A tyrosine on a largely hydrophobic helix is the most distinctive residue of this site on cytochrome c oxidase assembly factor 1 homolog. From there, the surface runs past a short, charged helical stretch to loops bearing leucines, an arginine and several acidic residues.

Target sequence: MAFKFAVIGSSMVLVGYTTYKFMLKPNPKIYTEKPFFDEALLLTRGYKPITEKLVEPIQPLKIDTSNEFNNLTLLGAQIQIPIRGAQRSGIVYCYATRDSLDDEWHVDKLEFKSNNQPNRYLFYDRSLRRVPTPFEQEFLDYKKELEEKKAKESMTSSTTPAPV

Starting design, a 75-residue minibinder: SERARVFAQMPQLVQGVNQALEKIHDLEKQLEAARKSGDKEARKQLKKALEKTEMEKQFLEARFAYYGELYQALA

Backbone model:
Amino acid sequence: MAFKFAVIGSSMVLVGYTTYKFMLKPNPKIYTEKPFFDEALLLTRGYKPITEKLVEPIQPLKIDTSNEFNNLTLLGAQIQIPIRGAQRSGIVYCYATRDSLDDEWHVDKLEFKSNNQPNRYLFYDRSLRRVPTPFEQEFLDYKKELEEKKAKESMTSSTTPAPV
Amino acid sequence: SERARVFAQMPQLVQGVNQALEKIHDLEKQLEAARKSGDKEARKQLKKALEKTEMEKQFLEARFAYYGELYQALA
Repeated sequence: MAFKFAVIGSSMVLVGYTTYKFMLKPNPKIYTEKPFFDEALLLTRGYKPITEKLVEPIQPLKIDTSNEFNNLTLLGAQIQIPIRGAQRSGIVYCYATRDSLDDEWHVDKLEFKSNNQPNRYLFYDRSLRRVPTPFEQEFLDYKKELEEKKAKESMTSSTTPAPV
Repeated sequence: SERARVFAQMPQLVQGVNQALEKIHDLEKQLEAARKSGDKEARKQLKKALEKTEMEKQFLEARFAYYGELYQALA
């Protein structure tokens, strides 16, 4: 949660600055309409330790666009996604990139912090650099085949090679 | 005073950064639409506009950071 202004009567300059910054913050849609927002929620809802702690259904809350953690460039983003379950709330820290303006966004890392605990921990990391074992490679090949079948059966929106 | 003059510039920088963020958002939606329609010329123009707007945003962000440091130093 962004720290709301609590200094009252200290300085008209400070009050004016804080109010102006709060009033001019951008629309949360700059983050929530990005593909990595949906991907982050999907990955979070599929992670049992979080869903068991917060208790389904898991819903996103409004993103505080004045939060200094939140940063968005053309090729990279990091955002705090407040989430609420039936029992508890927490914050997902999402780190996402894309290789170029023509490439799809992807989530690189996800971290989670429950509101009632100080610990923040990594629960998803896309960029593992180990050479897969033969079993892991067979599983990855199976997954790739399944994704290709899914793309052919519905829309081809995610299969674009770079055009020239 | 000099400190007050520095402070007076900072709200305009915040507004500029936020306006650039909104413009980038709109341009990215247009780029996605142009990608789906296969309009290569629109994609080229939109990518140039995105890069220009990102540079403008980064310039304003750097100025804001500099004025913030200057404001503290003039205390």

That tyrosine is target Tyr20. The binder's first helix runs past it toward target Ile30, Glu33 and Lys34, while the second meets the loops around target Leu74 and Leu101. Each mutant is made from the best design so far, called the baseline, and all changes are in the binder. All structures and outcomes here are computed predictions rather than measurements, so real binding may differ.

## Mutant 1: p.Val14Leu + p.Glu28Asp

Both positions lie on the first helix, where Val14 has no stable contact and Glu28 forms salt bridges with target Lys34 and Arg98. Predicted affinity rises, and this mutant becomes the baseline.

Leu14 reaches target Leu24, while the shorter Asp28 keeps only the Arg98 bridge. Binder Phe7 and Leu31 also gain packing. Leucine's extra reach toward a hydrophobic neighbour is a plausible reason, though the two changes cannot be separated.

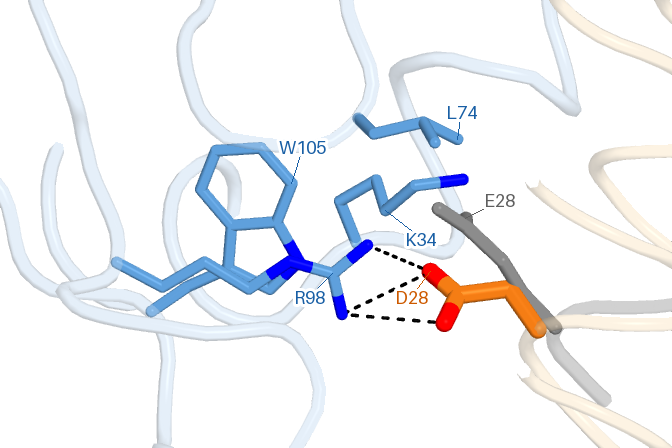
Binder p.Glu28Asp is shown with the old side chain in gray, the new one in orange, and target Lys34, Leu74, Arg98 and Trp105 in blue. Dashes in these pictures mark polar contacts in a single prediction; the text counts only contacts that most of the models share.

## Mutant 2: p.Leu50Pro + p.Lys57Ala

On the second helix, Leu50 rests against target Leu74, and Lys57 hydrogen-bonds to the backbone of target Leu72. The mutant scores far below the baseline and is dropped.

Pro50 only grazes target Leu74 and Leu101, Ala57 holds no contact, and binder Leu21 leaves target Ile30. Proline lacks the amide hydrogen a helix needs, so local distortion may compound these losses.

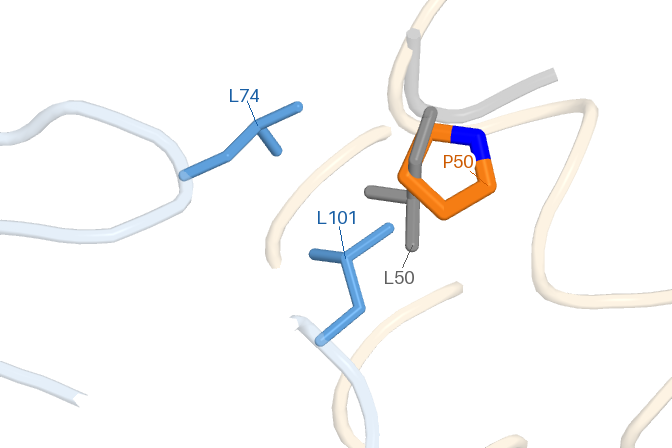
Binder p.Leu50Pro is shown beside target Leu74 and Leu101.

## Mutant 3: p.Arg3Gly + p.Pro11Ser

Early in the first helix, Arg3 brushes target Ser10 and Pro11 lies against target Tyr20. Predicted affinity is about the same, so the baseline stays.

Gly3 has no lasting contact and Ser11 merely skims target Leu24. Binder Leu14 now meets Tyr20, perhaps making up for contacts lost here and elsewhere.

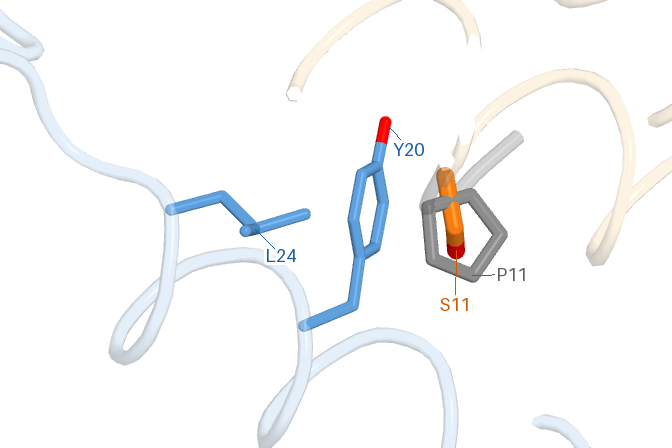
Binder p.Pro11Ser appears with target Tyr20 and Leu24.

## Mutant 4: p.Phe7Met + p.Leu50Lys

Phe7, on the first helix, covers target Val13, Gly16, Tyr17 and Tyr20, while Leu50 touches target Leu74. This mutant is expected to be a much weaker binder and is discarded.

The prediction finds no reliable placement for it, so there are no new contacts to read. Losing a broad aromatic face could hurt, as could putting a charge beside a target leucine.

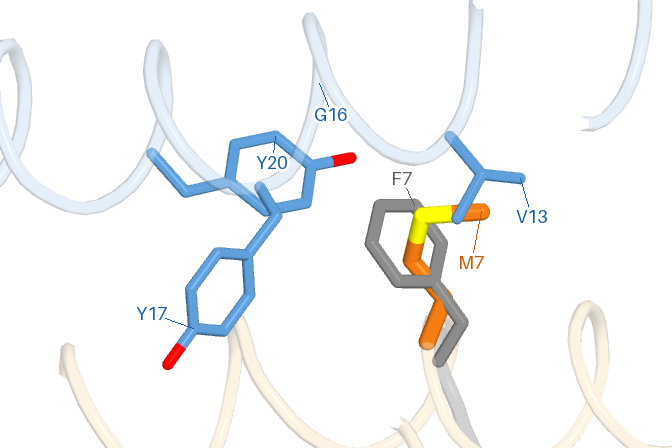
Binder p.Phe7Met is overlaid on the baseline pose with target Val13, Gly16, Tyr17 and Tyr20.

## Mutant 5: p.Leu14Phe + p.Glu22Val

Along the first helix, Leu14 contacts target Leu24 and Glu22 pairs with target Lys29. The mutant is predicted to bind more weakly, and neither change is kept.

Phe14 touches both target Tyr20 and Leu24, but Val22 finds no partner and binder Lys57 loses its hydrogen bond. The missing salt bridge may outweigh the added packing, or the ring may fit less well than leucine.

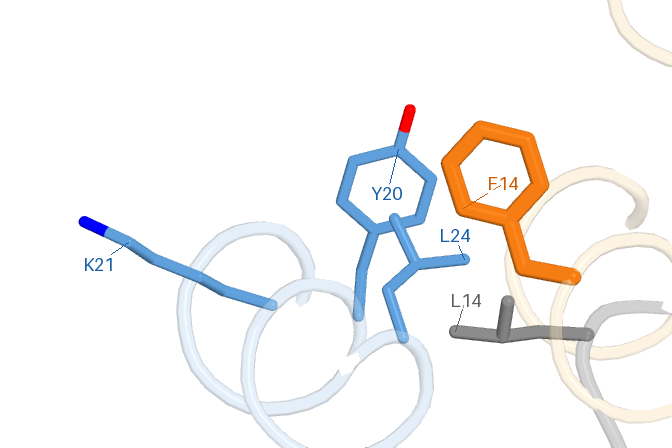
Binder p.Leu14Phe is drawn with target Tyr20, Lys21 and Leu24.

## Mutant 6: p.Pro11Gln + p.His25Asp

Pro11 sits on target Tyr20. His25, farther along the first helix, lies against target Lys29, Ile30 and Glu33 and hydrogen-bonds to Glu33 and Lys34. Predicted affinity falls, leaving the baseline in place.

Gln11 keeps the Tyr20 contact and adds a backbone hydrogen bond. Asp25 still touches Ile30 and forms a salt bridge with Lys34, but it brings a negative charge close to Glu33. Binder Lys29 also comes near target Lys29, so repulsion is a likely contributor.

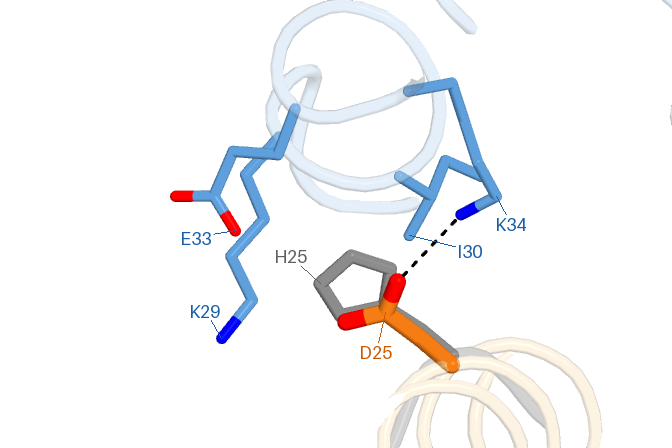
Binder p.His25Asp is shown among target Lys29, Ile30, Glu33 and Lys34.

## Mutant 7: p.Leu31Val + p.Leu50Glu

Leu31 on the first helix meets target Leu101, and Leu50 on the second meets target Leu74. The pair scores far below the baseline and is set aside.

The shorter Val31 hardly reaches Leu101. Glu50 contacts both target leucines and forms a salt bridge with target Arg98. That looks attractive, but stripping water from a carboxylate between hydrophobic side chains may cost more than the bridge returns.

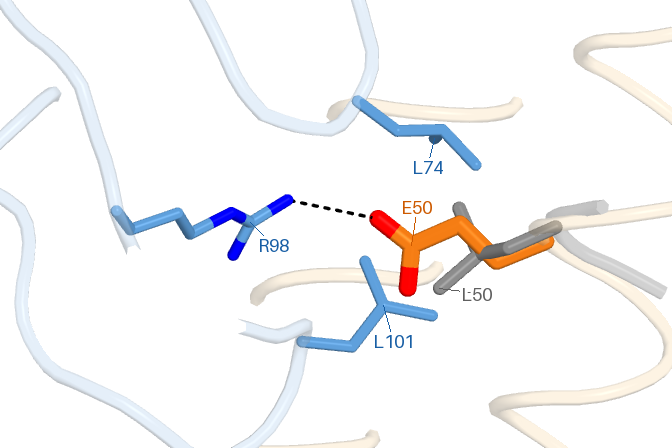
Binder p.Leu50Glu appears with target Leu74, Arg98 and Leu101.

## Mutant 8: p.Asn18Arg + p.Glu54Asn

Asn18, midway along the first helix, hydrogen-bonds to the backbone of target Leu24 and touches target Pro26. Glu54, on the second, leans on target Leu74. The mutant scores about level with the baseline, which is retained.

Arg18 keeps the hydrogen bond and packs against Leu24 instead of Pro26, while Asn54 still meets Leu74. Each replacement seems to do much the same job as before.

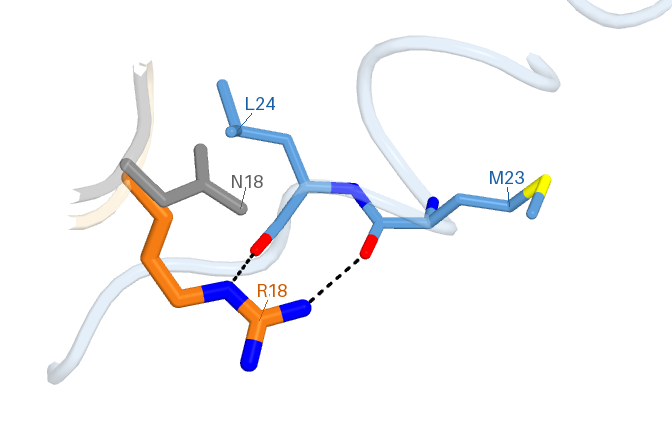
Binder p.Asn18Arg is shown near target Met23 and Leu24, with the old binder overlaid on the new pose.

## Mutant 9: p.His25Asn + p.Glu54Asp

His25 contacts target Lys29, Ile30, Glu33 and Lys34, and Glu54 touches target Leu74. This mutant is predicted to bind more tightly, and both changes join the baseline.

Asn25 retains the Ile30 packing and the hydrogen bonds to Glu33 and Lys34, and Asp54 stays on Leu74. Binder Lys29 and Glu51 gain packing against target Glu33 and Leu101, respectively. A neutral amide both donates and accepts hydrogen bonds, which probably suits this mixed-charge patch better than aspartate at position 25 does. Asp54 may contribute too.

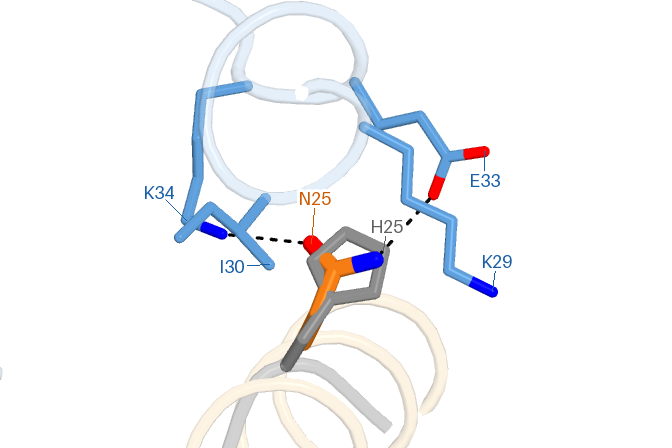
Binder p.His25Asn is drawn among target Lys29, Ile30, Glu33 and Lys34.

## Mutant 10: p.Phe7Met + p.Asp28Trp

Phe7 lies across target Gly16, Tyr17 and Tyr20, and Asp28 pairs with target Arg98. Predicted affinity falls sharply, so the baseline stands.

Met7 retains only Tyr20. Trp28 presses against target Lys34, Leu74 and Arg98 without the salt bridge, and the binder shifts. Bulk may be a poor substitute for charge here, although the reduced packing at position 7 could also be responsible.

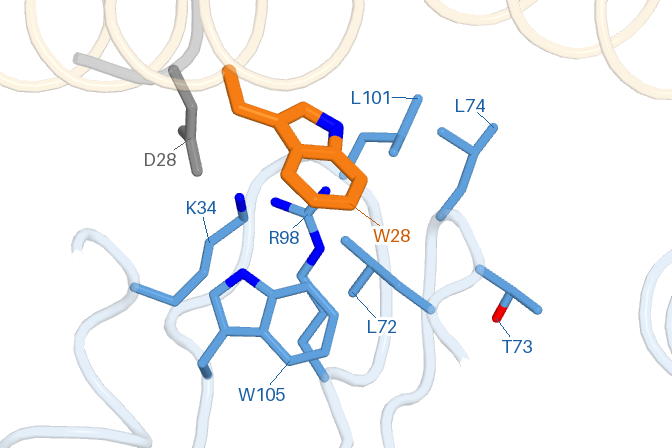
Binder p.Asp28Trp is shown with target residues including Lys34, Leu74, Arg98 and Trp105.

## Mutant 11: p.Asp28Asn + p.Leu50Arg

Asp28 bridges to target Arg98, while Leu50 makes only glancing contact with target Leu74 in this baseline. The mutant is predicted to bind far more weakly and is not kept.

Its placement is too uncertain to assign contacts. Removing an acid and adding a base near Arg98 could plausibly turn attraction into repulsion.

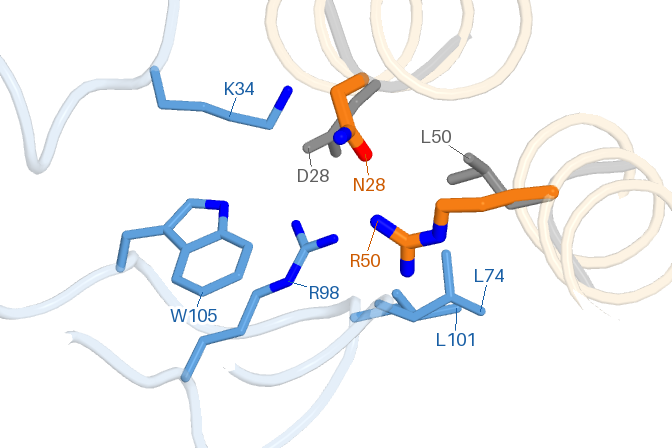
Binder p.Asp28Asn + p.Leu50Arg is overlaid on the baseline pose with target Lys34, Leu74, Arg98, Leu101 and Trp105.

## Mutant 12: p.Asn18Lys + p.Glu32Arg

Asn18 engages target Leu24 and Pro26, while Glu32, late in the first helix, sits near the similarly charged target Glu104. There is little difference in predicted affinity, and the baseline carries on.

In a shifted pose, Arg32 hydrogen-bonds to the backbone of target Glu33 and touches target Pro35, and binder Arg35 pairs with Glu104. Lys18 only brushes target Leu24 and Lys25, and binder Phe7 loses packing. The gains and losses may cancel.

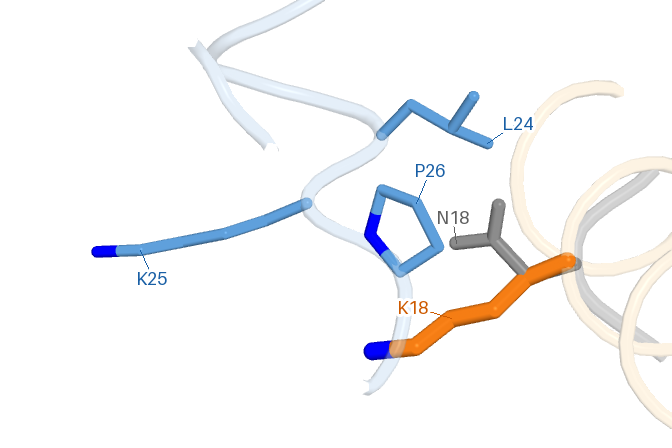
Binder p.Asn18Lys is shown near target Leu24, Lys25 and Pro26, with the old binder overlaid on the new pose.

## Mutant 13: p.Asn18Met + p.Lys47Trp

Asn18 bonds to the backbone of target Leu24. Lys47, on the second helix, lies along target Leu101 and Asp102 and forms a salt bridge with the latter. Scoring far below the baseline, this mutant is dropped.

No dependable binding pose emerges. Methionine cannot replace the amide's hydrogen bond, nor tryptophan the salt bridge, so the loss of polar anchors is a reasonable guess.

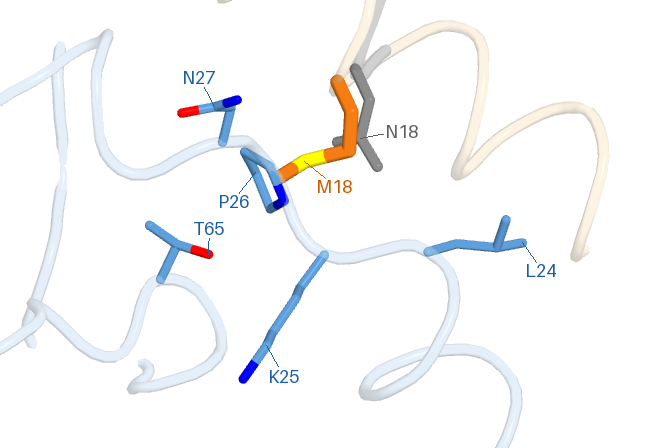
Binder p.Asn18Met is overlaid on the baseline pose with target Leu24, Lys25, Pro26, Asn27 and Thr65.

## Mutant 14: p.Ala65Phe + p.Gly68Phe

Ala65 and Gly68 lie late in the second helix, and neither has a consistent target contact. The mutant is expected to be a stronger binder and becomes the baseline.

Phe65 covers target Gly16, Tyr17 and Tyr20, and Phe68 covers target Val15, Gly16 and Thr19. The binder shifts, bringing its Leu14 onto target Met23 and its Val17 onto target Leu24, while its Phe7 leaves Gly16 and Tyr20. Glycine leaves a shallow hollow on a helix, and the rings probably help by covering it, though their separate contributions are unknown.

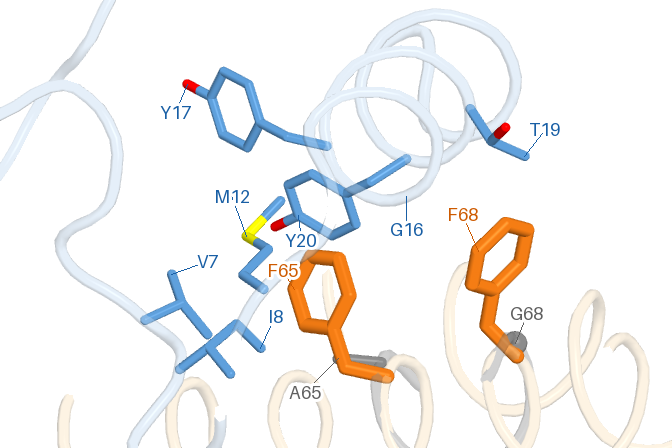
Binder p.Ala65Phe + p.Gly68Phe is shown near target Gly16, Tyr17, Thr19 and Tyr20, with the old binder overlaid on the new pose.

## Mutant 15: p.Phe64Trp + p.Phe65Trp

In the same stretch, Phe64 touches target Tyr20 and Met23, and Phe65 touches target Gly16, Tyr17 and Tyr20. Predicted affinity hardly moves, so the phenylalanines stay.

Trp64 meets target Thr19 and Tyr20, Trp65 keeps Gly16 and Tyr17, and binder Phe68 loses Thr19. The larger rings appear to redistribute the packing without extending it.

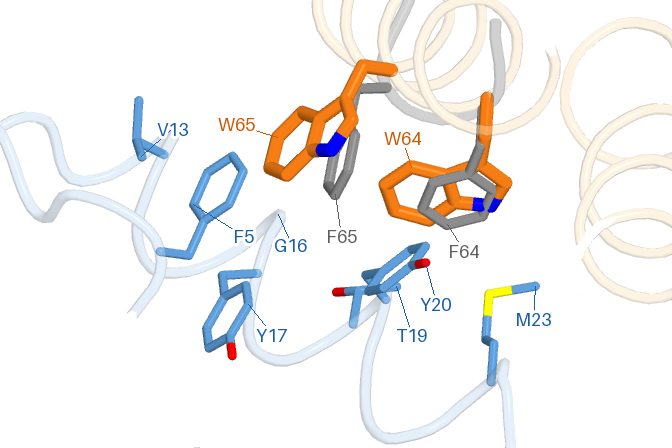
Binder p.Phe64Trp + p.Phe65Trp appears with target residues including Gly16, Tyr17, Thr19, Tyr20 and Met23.

## Mutant 16: p.Arg43Ala + p.Glu51Leu

On the second helix, Arg43 pairs with target Asp102 and Glu51 rests on target Leu101. The mutant is expected to bind about as tightly as the baseline, which remains.

Ala43 loses the salt bridge, Leu51 keeps the Leu101 contact, and binder Arg35 settles against Asp102. Either that bridge contributes little or the other adjustments offset its loss.

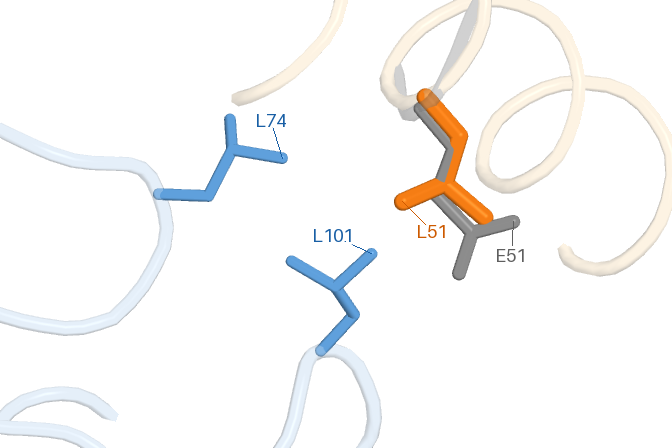
Binder p.Glu51Leu is drawn beside target Leu74 and Leu101.

## The resulting design

The best design is mutant 14, which scores far above the start and carries p.Val14Leu + p.His25Asn + p.Glu28Asp + p.Glu54Asp + p.Ala65Phe + p.Gly68Phe.

Final sequence: SERARVFAQMPQLLQGVNQALEKINDLDKQLEAARKSGDKEARKQLKKALEKTDMEKQFLEARFFYYFELYQALA

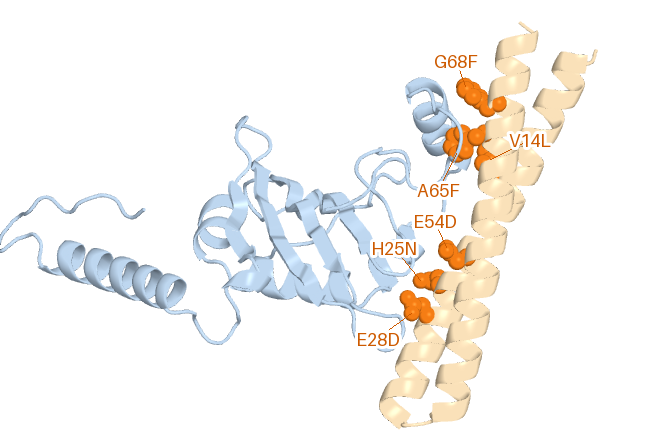
The final complex shows the target in pale blue and the binder in pale orange, with side chains that differ from the start as orange spheres.

## What this target wants

Because every change comes in a pair, preferences at single positions are inferences. Along the target helix from Val15 to Leu24, the predictions favor broad hydrophobic cover, supplied by binder Leu14, Val17, Phe64, Phe65 and Phe68, with binder Glu61 hydrogen-bonding to target Tyr20. Tryptophans at 64 and 65 bring no predicted gain.

In the middle, they favor binder Leu21 against target Ile30, a hydrogen-bond donor at 18 for the target backbone, an acid at 22 for target Lys29, and a neutral amide at 25 for target Glu33 and Lys34. At the loops, they favor a small acid at 28 for target Arg98, leucine at 31 for target Leu101, and lysine at 47 for target Asp102, with binder Asp54 against target Leu74.

The predictions argue against an acid at 25, against giving up the charge at 28 or 47, and against proline or charged residues at 50. Binder Leu50 ends up with little direct contact, yet every mutant replacing it is predicted to bind far more weakly, so it may support the binder's own fold and is best left in place.